Biochemist: The target is a SWIM-type domain-containing protein from Morganellaceae.

Target sequence: MRVMKVYCPVCGEQATIRKIQMEGVDNIPHIYCSCNDFECGHTYMLTLTFSHTIQPSNLKSASNQPILPL

Starting antibody Fv: VH: QVQLVQSGAEVKKPGSSVKVSCKVSGGSVRILYLNWVRQAPGQGLEWMGRILPIRGVINYAQKFQGRVTITADESTSTAYMELSSLRSEDTAVYYCARREIGEGLAIWGQGTMVTVSS VL: DIQMTQSPSSLSASVGDRVTITCQASQDVSDYLNWYQHKPGKAPNLLISDADDLVTGVPSRFSGSGSGTHFTFTISSLQPEDIATYYCQHSLGGYPWTFGQGTKLEIK

This is the structural model for those sequences.
């Protein structure tokens, strides 16, 4: 599946992405969603943020240290 | 891990009612629709209805409208399905089931056999 | 309500065979279609979500495809433990969920 899907965290039904806004000093995507189930009626916002490194970067900073995630 | 544990088998007479319980452990009964599905002998799976307690939403399949009542008790983390005016064709295994987010019905109770006979 | 029609209703195949089951929806369900395996005495087991997303822990010989109204479920190489009845089920929001009538798979 290549299309990003979102689901309502309250009822579990499919949701629709209404808009994506880049916000904050780190320009973090804010994804505004609405549940497709009218009776649930949940509207919510997700953010895409860095979680964790699986394998550290091989790149080095100007001070000869690994580049840390934002 | 979320688990769904159902009440035991029941034998009922035509015209009576049955109430099957489904206890949610390892999670909340309040969120994510809890569904009821049955299978009569020699028949396929049949969706009966669902409940979302946090929003007070209950939906029934049209076939069961008027005979089925789905409820939840948050204090015991238990959902109930009651089917009234039982007929022999209501003999079936009754399941509760819930999705994981982003999946179909991933979590199923063990099933409750309900036999309707005179 | 959305009717789900599976084909065939039953089939018999040999170990190692490629098995294909189809599911037709009476109206567009996008890719919100799930596949289940059901063995006697056990609860149904979810194999595939959203047409083609294999559930974690399900063997890779199981696959699905399709969108809209026509869907296909495939077992690439049938194993003895795959004897079961298979069901499709749509999960389109705003409609009562319905299951196909099932496909009984036997091994000859």
């Amino acid at each position: 599946m290549r299309v990003m899907k979102v689901y309502c965290p309250v009822c579990g039904e499919q949701a629709t992405i209404r808009k994506i806004q880049m916000e904050g000093v780190d320009n973090i995507p804010h994804i505004y969603c609405s549940c497709n189930d009218f009776e649930c009626g949940h509207t919510y916002m997700l953010t895409l943020t860095f979680s964790h490194t699986i394998q550290p970067s091989n790149l080095k900073s100007a001070s000869n240290q690994p580049i840390l995630p934002l | 891990q979320v688990q769904l544990v159902q009440s035991g088998a029941e034998v009922k007479k035509p015209g009576s009612s049955v109430k099957v319980s489904c206890k949610v452990s390892g999670g909340s009964v309040r969120i994510l629709y809890l569904n009821w599905v049955r299978q009569a002998p020699g028949q396929g799976l049949e969706w009966m209805g669902r409940i979302l307690p946090i929003r007070g939403v209950i939906n029934y399949a049209q076939k069961f409208q008027g005979r089925v009542t789905i409820t939840a008790d948050e204090s015991t983390s238990t959902a109930y399905m009651e089917l009234s005016s039982l007929r022999s064709e209501d003999t079936a295994v009754y399941y509760c089931a819930r999705r994981e987010i982003g999946e179909g019905l991933a979590i199923w109770g063990q099933g409750t056999m309900v036999t309707v006979s005179s | 309500d959305i009717q789900m029609t599976q084909s065939p209703s039953s089939l018999s195949a040999s170990v190692g065979d490629r098995v294909t089951i189809t599911c037709q929806a009476s109206q567009d369900v996008s890719d919100y279609l799930n596949w289940y395996q059901h063995k006697p005495g056990k609860a149904p087991n979810l194999l595939i979500s959203d047409a083609d997303d294999l559930v974690t822990g399900v063997p890779s010989r199981f696959s699905g495809s399709g969108s809209g109204t026509h869907f296909t479920f495939t077992i690439s190489s049938l194993q003895p433990e795959d004897i079961a009845t298979y069901y499709c089920q749509h999960s389109l929001g705003g409609y009562p969920w319905t299951f196909g009538q099932g496909t009984k798979l036997e091994i000859k």

Structural biologist: All structures and outcomes here are computed rather than measured, with each effect judged by comparing predicted interfaces.

Biochemist: Numbering each chain sequentially, what happens with heavy arginine 50 to tyrosine, heavy arginine 55 to tyrosine and light tryptophan 97 to arginine?

Structural biologist: That mutant ranks far lower than the start. Originally, heavy Arg50 forms salt bridges with target Glu13 and Asp37, heavy Arg55 hydrogen-bonds to the target's Cys40 backbone, and light Trp97 grazes target Glu13. The mutant cannot be placed reliably, perhaps partly because it removes a positive charge facing acidic residues.

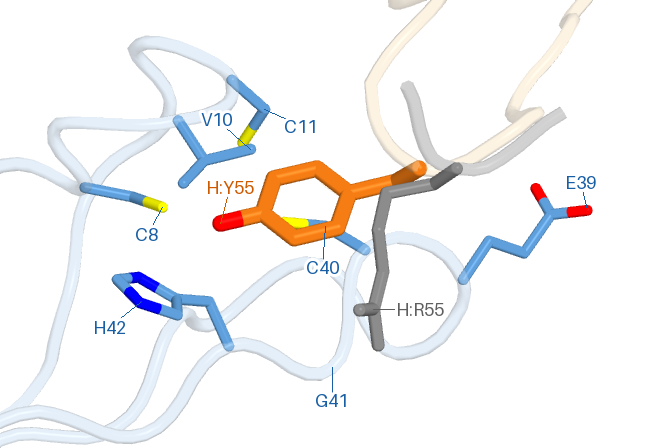
Heavy arginine 55 to tyrosine is overlaid on the earlier pose, old side chain gray and new orange, with target residues including Cys40 and His42 blue. Each close-up shows one of several predicted models, with close polar atoms joined by dashes; the text goes by what most predictions agree on, which may be fewer bonds.

Biochemist: What about light serine 91 to glutamine?

Structural biologist: The ranking is essentially unchanged, so serine stays. A backbone hydrogen bond to target Gln14 gives way to faint contact with target Glu13, suggesting that bond is dispensable.

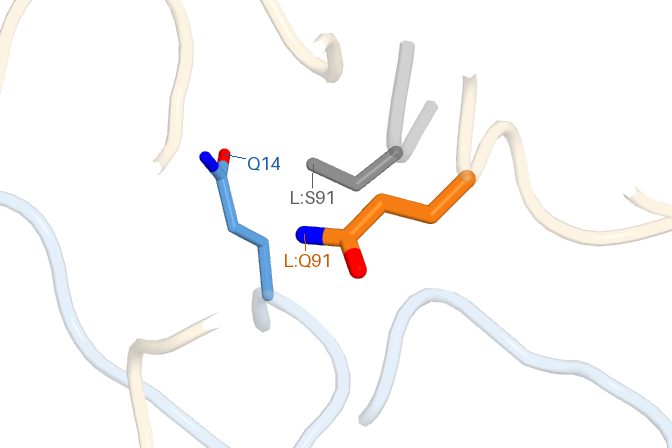
Light serine 91 to glutamine appears beside target Gln14.

Biochemist: And heavy valine 57 to alanine, light tyrosine 32 to leucine and light glycine 93 to serine?

Structural biologist: They rank about level and are not kept. Heavy Ala57 still rests against target Glu39. Light Leu32 loses most of tyrosine's contact with target Gln14, while light Ser93 hydrogen-bonds to target Glu13 instead of Gln14. Gains and losses may cancel.

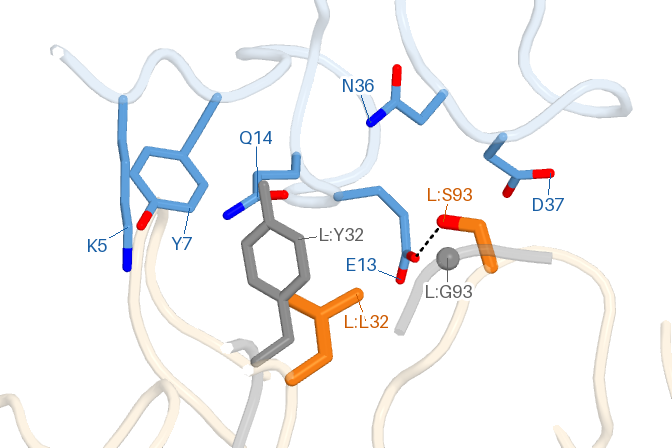
Light glycine 93 to serine and tyrosine 32 to leucine appear with target Glu13 and Gln14.

Biochemist: What does heavy leucine 52 to alanine do?

Structural biologist: It is predicted to destabilize the complex greatly. Leucine nestles against target Val10, Cys11 and Cys40. Alanine is probably too short to cover that nonpolar patch, and no dependable binding arrangement emerges.

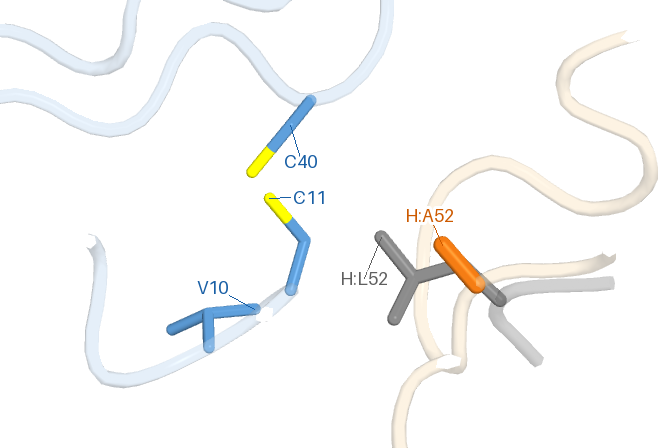
Heavy leucine 52 to alanine is overlaid on the earlier pose beside target Val10, Cys11 and Cys40.

Biochemist: How about light serine 91 to histidine?

Structural biologist: This ranks higher and becomes the best design so far. The backbone bond to target Gln14 is replaced by a hydrogen bond to target Glu13, whose carboxylate plausibly suits histidine's longer, hydrogen-donating side chain. Heavy Arg99 also settles against that glutamate, and heavy Arg50 shifts a salt bridge from target Asp37 to Glu39.

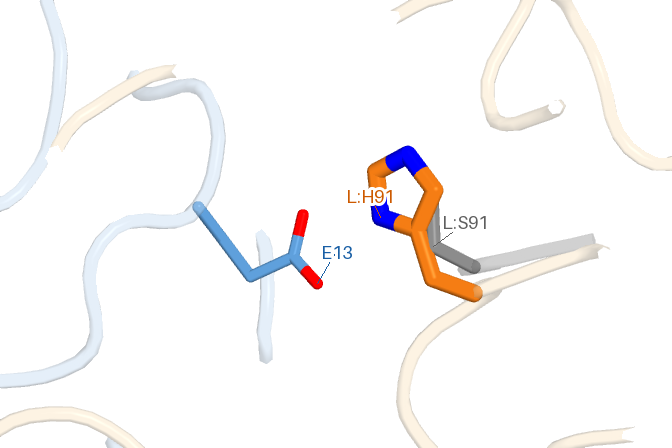
Light serine 91 to histidine appears by target Glu13, with the old binder overlaid on the new pose.

Biochemist: On that background, what of heavy arginine 50 to lysine, arginine 99 to glutamine and glycine 102 to histidine?

Structural biologist: The mutant ranks far lower and has no trustworthy placement. Beforehand, heavy Arg50 and Arg99 pair with target Glu39 and Glu13 respectively, and heavy Gly102 shares a backbone hydrogen bond with target Gly12. Lost charge or added bulk could be responsible.

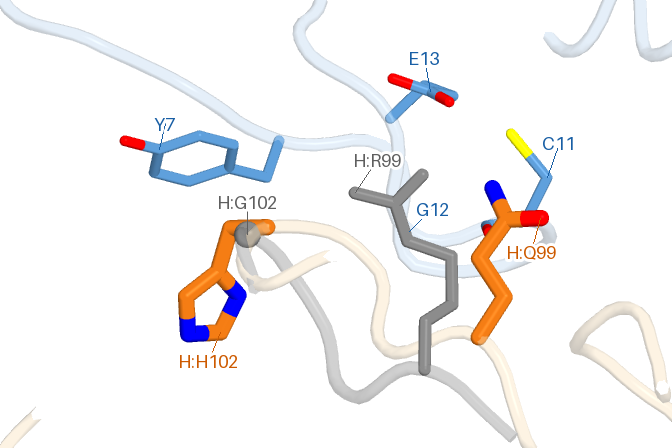
Heavy arginine 99 to glutamine and glycine 102 to histidine are overlaid on the earlier pose near target Gly12 and Glu13.

Biochemist: And heavy isoleucine 31 to asparagine with glycine 102 to tyrosine?

Structural biologist: Strong destabilization is predicted, leaving the docking uncertain. Asparagine would be a polar substitute for isoleucine against hydrophobic target Val10, and tyrosine might crowd the backbone bond to target Gly12.

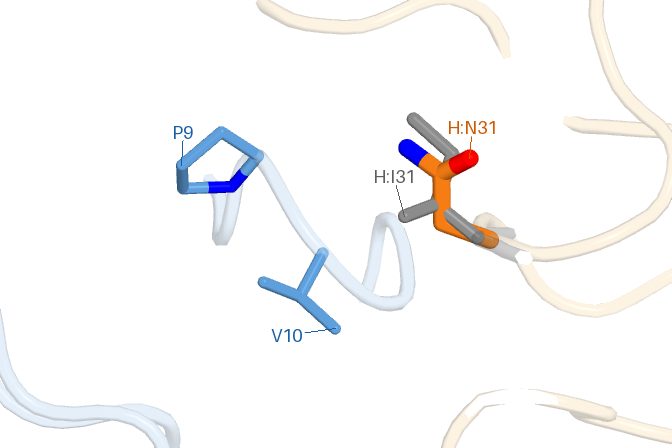
Heavy isoleucine 31 to asparagine is shown with target Pro9 and Val10.

Biochemist: What about heavy leucine 52 to arginine with arginine 55 to isoleucine?

Structural biologist: The pair ranks far lower, with no clear binding geometry. Both original residues lean on target Cys40. The swaps would put charge on a nonpolar patch and remove a hydrogen-bond donor to that cysteine's backbone; either may hurt.

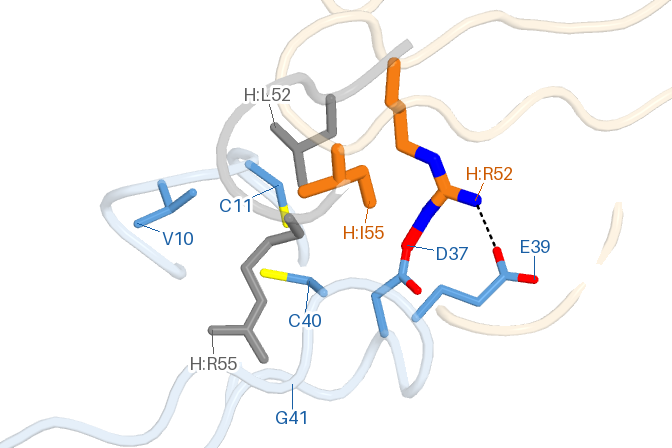
Heavy leucine 52 to arginine and arginine 55 to isoleucine appear near target Val10, Cys11 and Cys40.

Biochemist: How do heavy leucine 32 to glutamine, isoleucine 101 to alanine and alanine 106 to glycine fare?

Structural biologist: They rank much lower, and the new contacts are unresolved. Heavy Leu32 normally bonds backbone to backbone with target Val10 and touches Cys11, heavy Ile101 covers target Tyr7 and Pro9, and heavy Ala106 has no consistent contact. Lost hydrophobic packing is one possible cause.

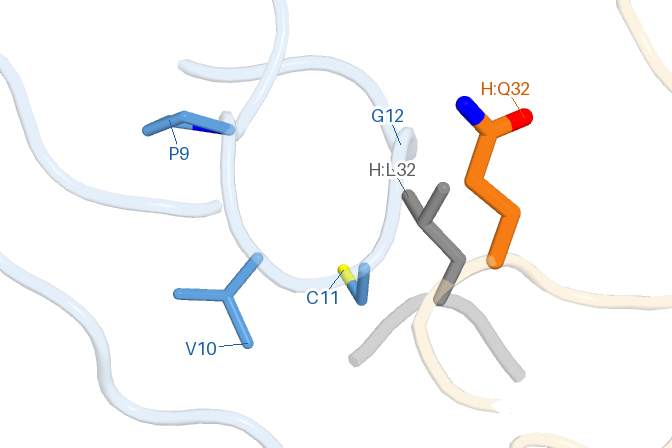
Heavy leucine 32 to glutamine is drawn beside target Val10 and Cys11.

Biochemist: And heavy leucine 32 to isoleucine, heavy isoleucine 54 to arginine and light tyrosine 32 to leucine?

Structural biologist: These are predicted to destabilize the complex severely, and no convincing fit appears. Heavy Leu32 bonds to the target's Val10 backbone, heavy Ile54 skims that valine, and light Tyr32 contacts target Gln14 and hydrogen-bonds to Asn36. Altered branching, added charge or the missing hydroxyl could each matter.

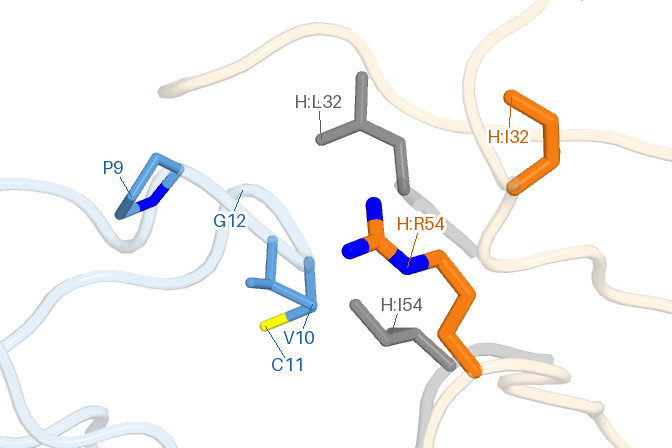
Heavy leucine 32 to isoleucine and isoleucine 54 to arginine appear with target Val10 and Cys11.

Biochemist: What about heavy leucine 32 to glycine, leucine 34 to serine and arginine 55 to tyrosine?

Structural biologist: The mutant ranks higher, and all three swaps carry forward. Heavy Tyr55 gives up arginine's backbone bond but lies against target Cys40 and His42, hydrogen-bonding to the histidine. Heavy Gly32 keeps the backbone bond to target Val10, while heavy position 34 still makes no lasting contact. Heavy Arg50 regains target Asp37, and light Asp50 meets target Gln14 but nears the like-charged Glu13. Heavy positions 32 and 52 release target Cys11, and heavy Arg99 releases target Gly12. The tyrosine may help, but its contribution is not isolated.

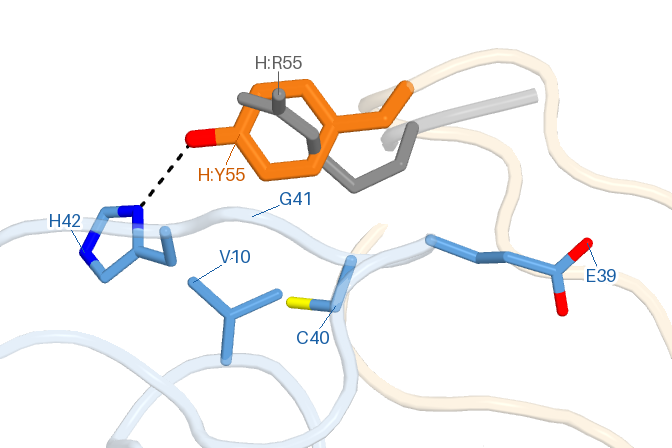
Heavy arginine 55 to tyrosine is shown with target Cys40 and His42.

Biochemist: From there, what of heavy glycine 102 to valine, light tyrosine 32 to asparagine and light tyrosine 95 to arginine?

Structural biologist: That combination ranks far lower and cannot be docked with confidence. Valine may strain the backbone bond to target Gly12, and asparagine lacks the ring that covers target Glu13 and Gln14. Light Tyr95 has no regular target contact to lose.

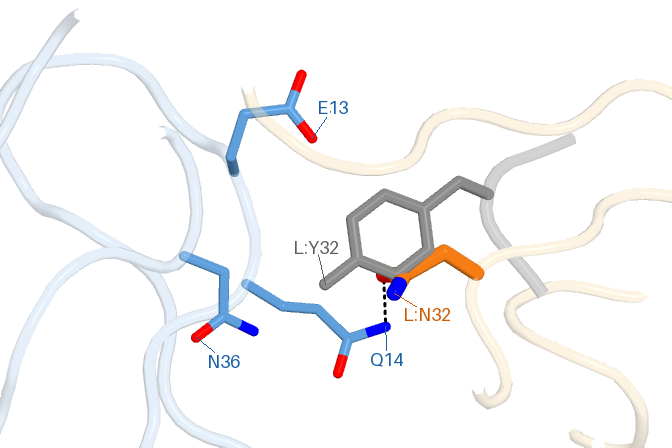
Light tyrosine 32 to asparagine appears with target Glu13, Gln14 and Asn36.

Biochemist: And heavy glutamate 103 to leucine with light glycine 93 to proline?

Structural biologist: Together they are predicted to stabilize the complex, and both join the best design so far. Light Pro93 rests against target Asn36, whereas glycine only brushes target Phe38. Heavy position 103 grazes target Gly12 either way. Proline may stiffen its loop, and removing glutamate may ease repulsion from this acidic surface.

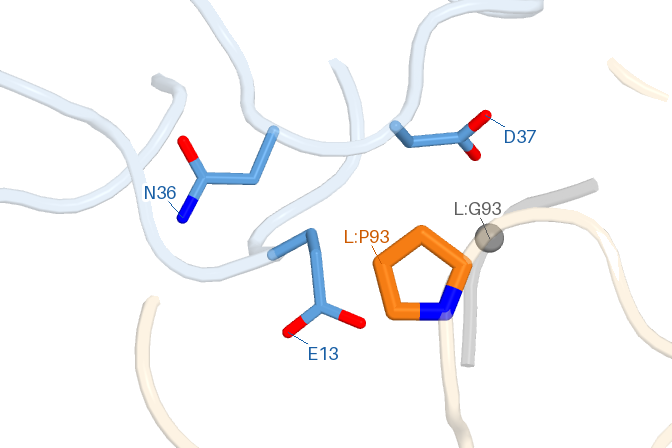
Light glycine 93 to proline is drawn with target Glu13, Asn36 and Asp37.

Biochemist: How about heavy asparagine 59 to glutamine, heavy leucine 103 to valine and light aspartate 53 to phenylalanine?

Structural biologist: This mutant ranks lower. Light Phe53 forfeits salt bridges to target Arg2 and Lys5. Heavy Gln59 touches target Glu39 without asparagine's hydrogen bond, heavy Arg50 loses its bridge to that glutamate, and heavy Val103 loses a marginal contact. The missing polar interactions seem the likeliest cause.

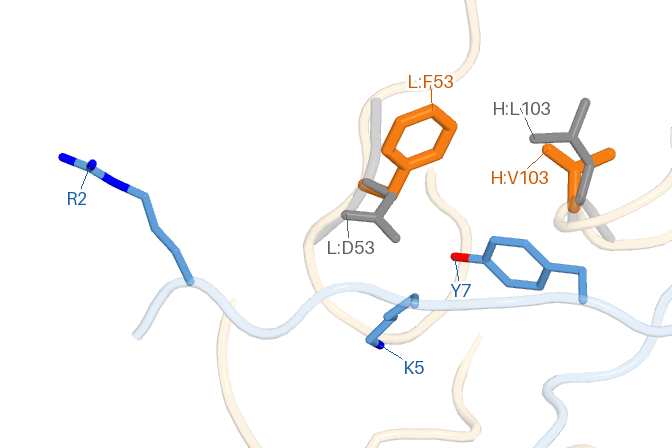
Light aspartate 53 to phenylalanine and heavy leucine 103 to valine appear with target Arg2, Lys5 and Tyr7.

Biochemist: What does light aspartate 31 to valine do?

Structural biologist: It is predicted to destabilize the complex. Valine cannot reproduce aspartate's salt bridge to target Lys5 or hydrogen bond to target Gln14, and light Asp53 also loses target Arg2. This basic patch appears to prefer acidic partners.

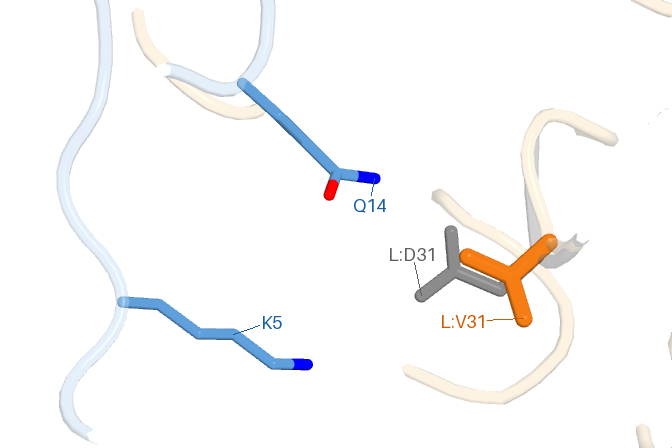
Light aspartate 31 to valine is shown beside target Lys5 and Gln14.

Biochemist: And heavy isoleucine 31 to leucine with leucine 103 to phenylalanine?

Structural biologist: They rank far lower. Heavy Leu31 retains little of isoleucine's contact with target Val10, and heavy Phe103 finds no steady partner. Heavy Ile101 loses target Tyr7, and heavy Gly102 its bond to target Gly12, suggesting that shape matters even among hydrophobic residues.

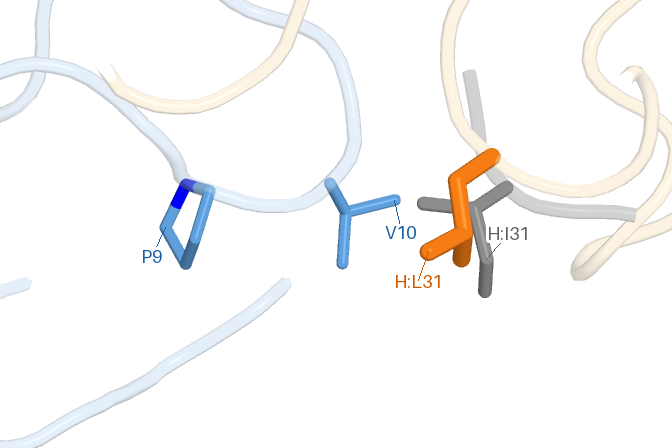
Heavy isoleucine 31 to leucine appears beside target Pro9 and Val10.

Biochemist: What about heavy leucine 103 to isoleucine alone?

Structural biologist: It ranks lower. Both residues merely skim target Gly12, so local contacts do not explain it, though elsewhere light Asp53 loses its bridge to target Arg2.

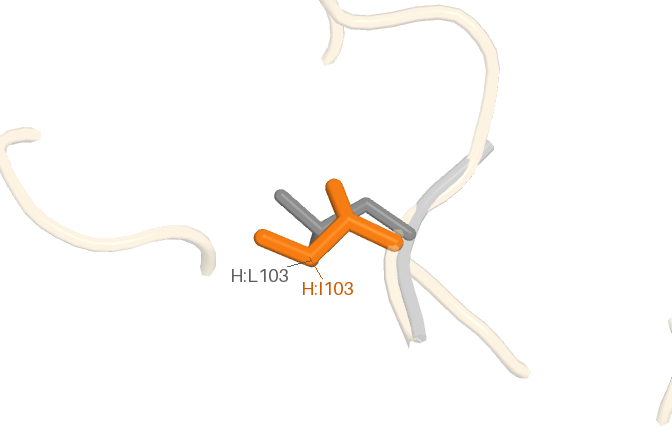
Heavy leucine 103 to isoleucine is shown with no target residue close enough to draw.

Biochemist: And heavy glycine 102 to alanine?

Structural biologist: The prediction is a less stable complex. Yet alanine keeps the backbone bond to target Gly12 and adds contact with target Tyr7, while heavy Arg99 regains its own bond to target Gly12. The contacts offer no explanation; perhaps the loop needs glycine's conformational freedom.

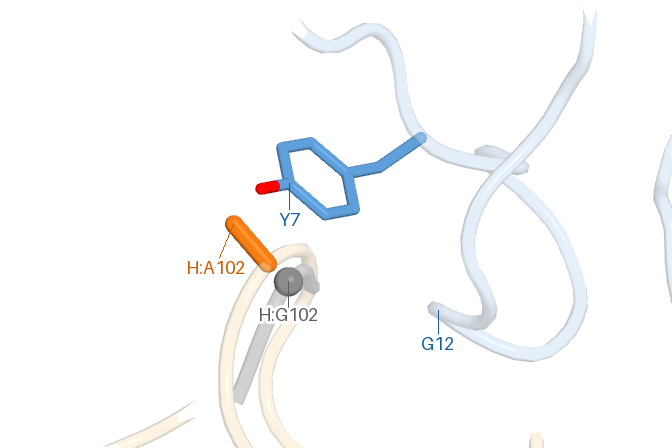
Heavy glycine 102 to alanine is drawn with target Tyr7 and Gly12.

Biochemist: Which design is best overall?

Structural biologist: The one carrying heavy Gly32, Ser34, Tyr55 and Leu103 with light His91 and Pro93. It ranks far higher than the start, and its interface is predicted with moderate confidence.

Final sequence: VH: QVQLVQSGAEVKKPGSSVKVSCKVSGGSVRIGYSNWVRQAPGQGLEWMGRILPIYGVINYAQKFQGRVTITADESTSTAYMELSSLRSEDTAVYYCARREIGLGLAIWGQGTMVTVSS VL: DIQMTQSPSSLSASVGDRVTITCQASQDVSDYLNWYQHKPGKAPNLLISDADDLVTGVPSRFSGSGSGTHFTFTISSLQPEDIATYYCQHHLPGYPWTFGQGTKLEIK

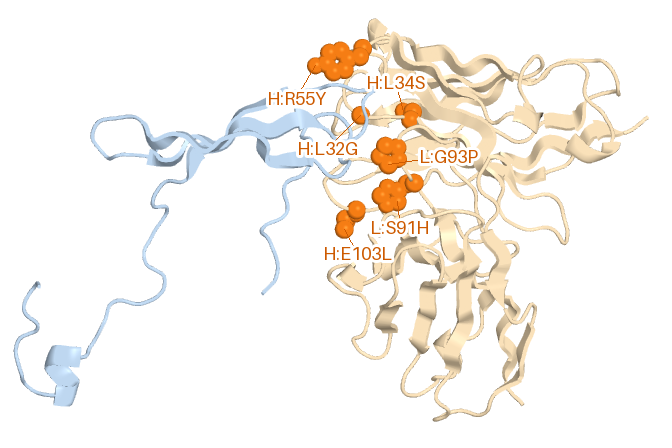
The final complex shows the target in pale blue, the binder in pale orange and the changed side chains as orange spheres.

Biochemist: So what does this target want from a binder?

Structural biologist: The predictions favor well-fitted hydrophobic side chains: heavy Ile31 against target Val10, heavy Ile101 against target Tyr7 and Pro9, and heavy Leu52 and Tyr55 against target Cys40. They also favor complementary charges, with heavy Arg50 and Arg99 facing target Asp37, Glu39 and Glu13, and light Asp31, Asp52 and Asp53 facing target Arg2 and Lys5. Light His91 supplies a hydrogen bond to target Glu13, while light Tyr32 and Pro93 engage target Asn36.

Single swaps support heavy Leu52, Gly102 and Leu103 and light Asp31 and His91; the rest relies on modelled contacts and combined swaps. The predictions argue against shrinking heavy Leu52, replacing heavy Gly102 with anything larger, or neutralizing the binder's salt-bridging residues.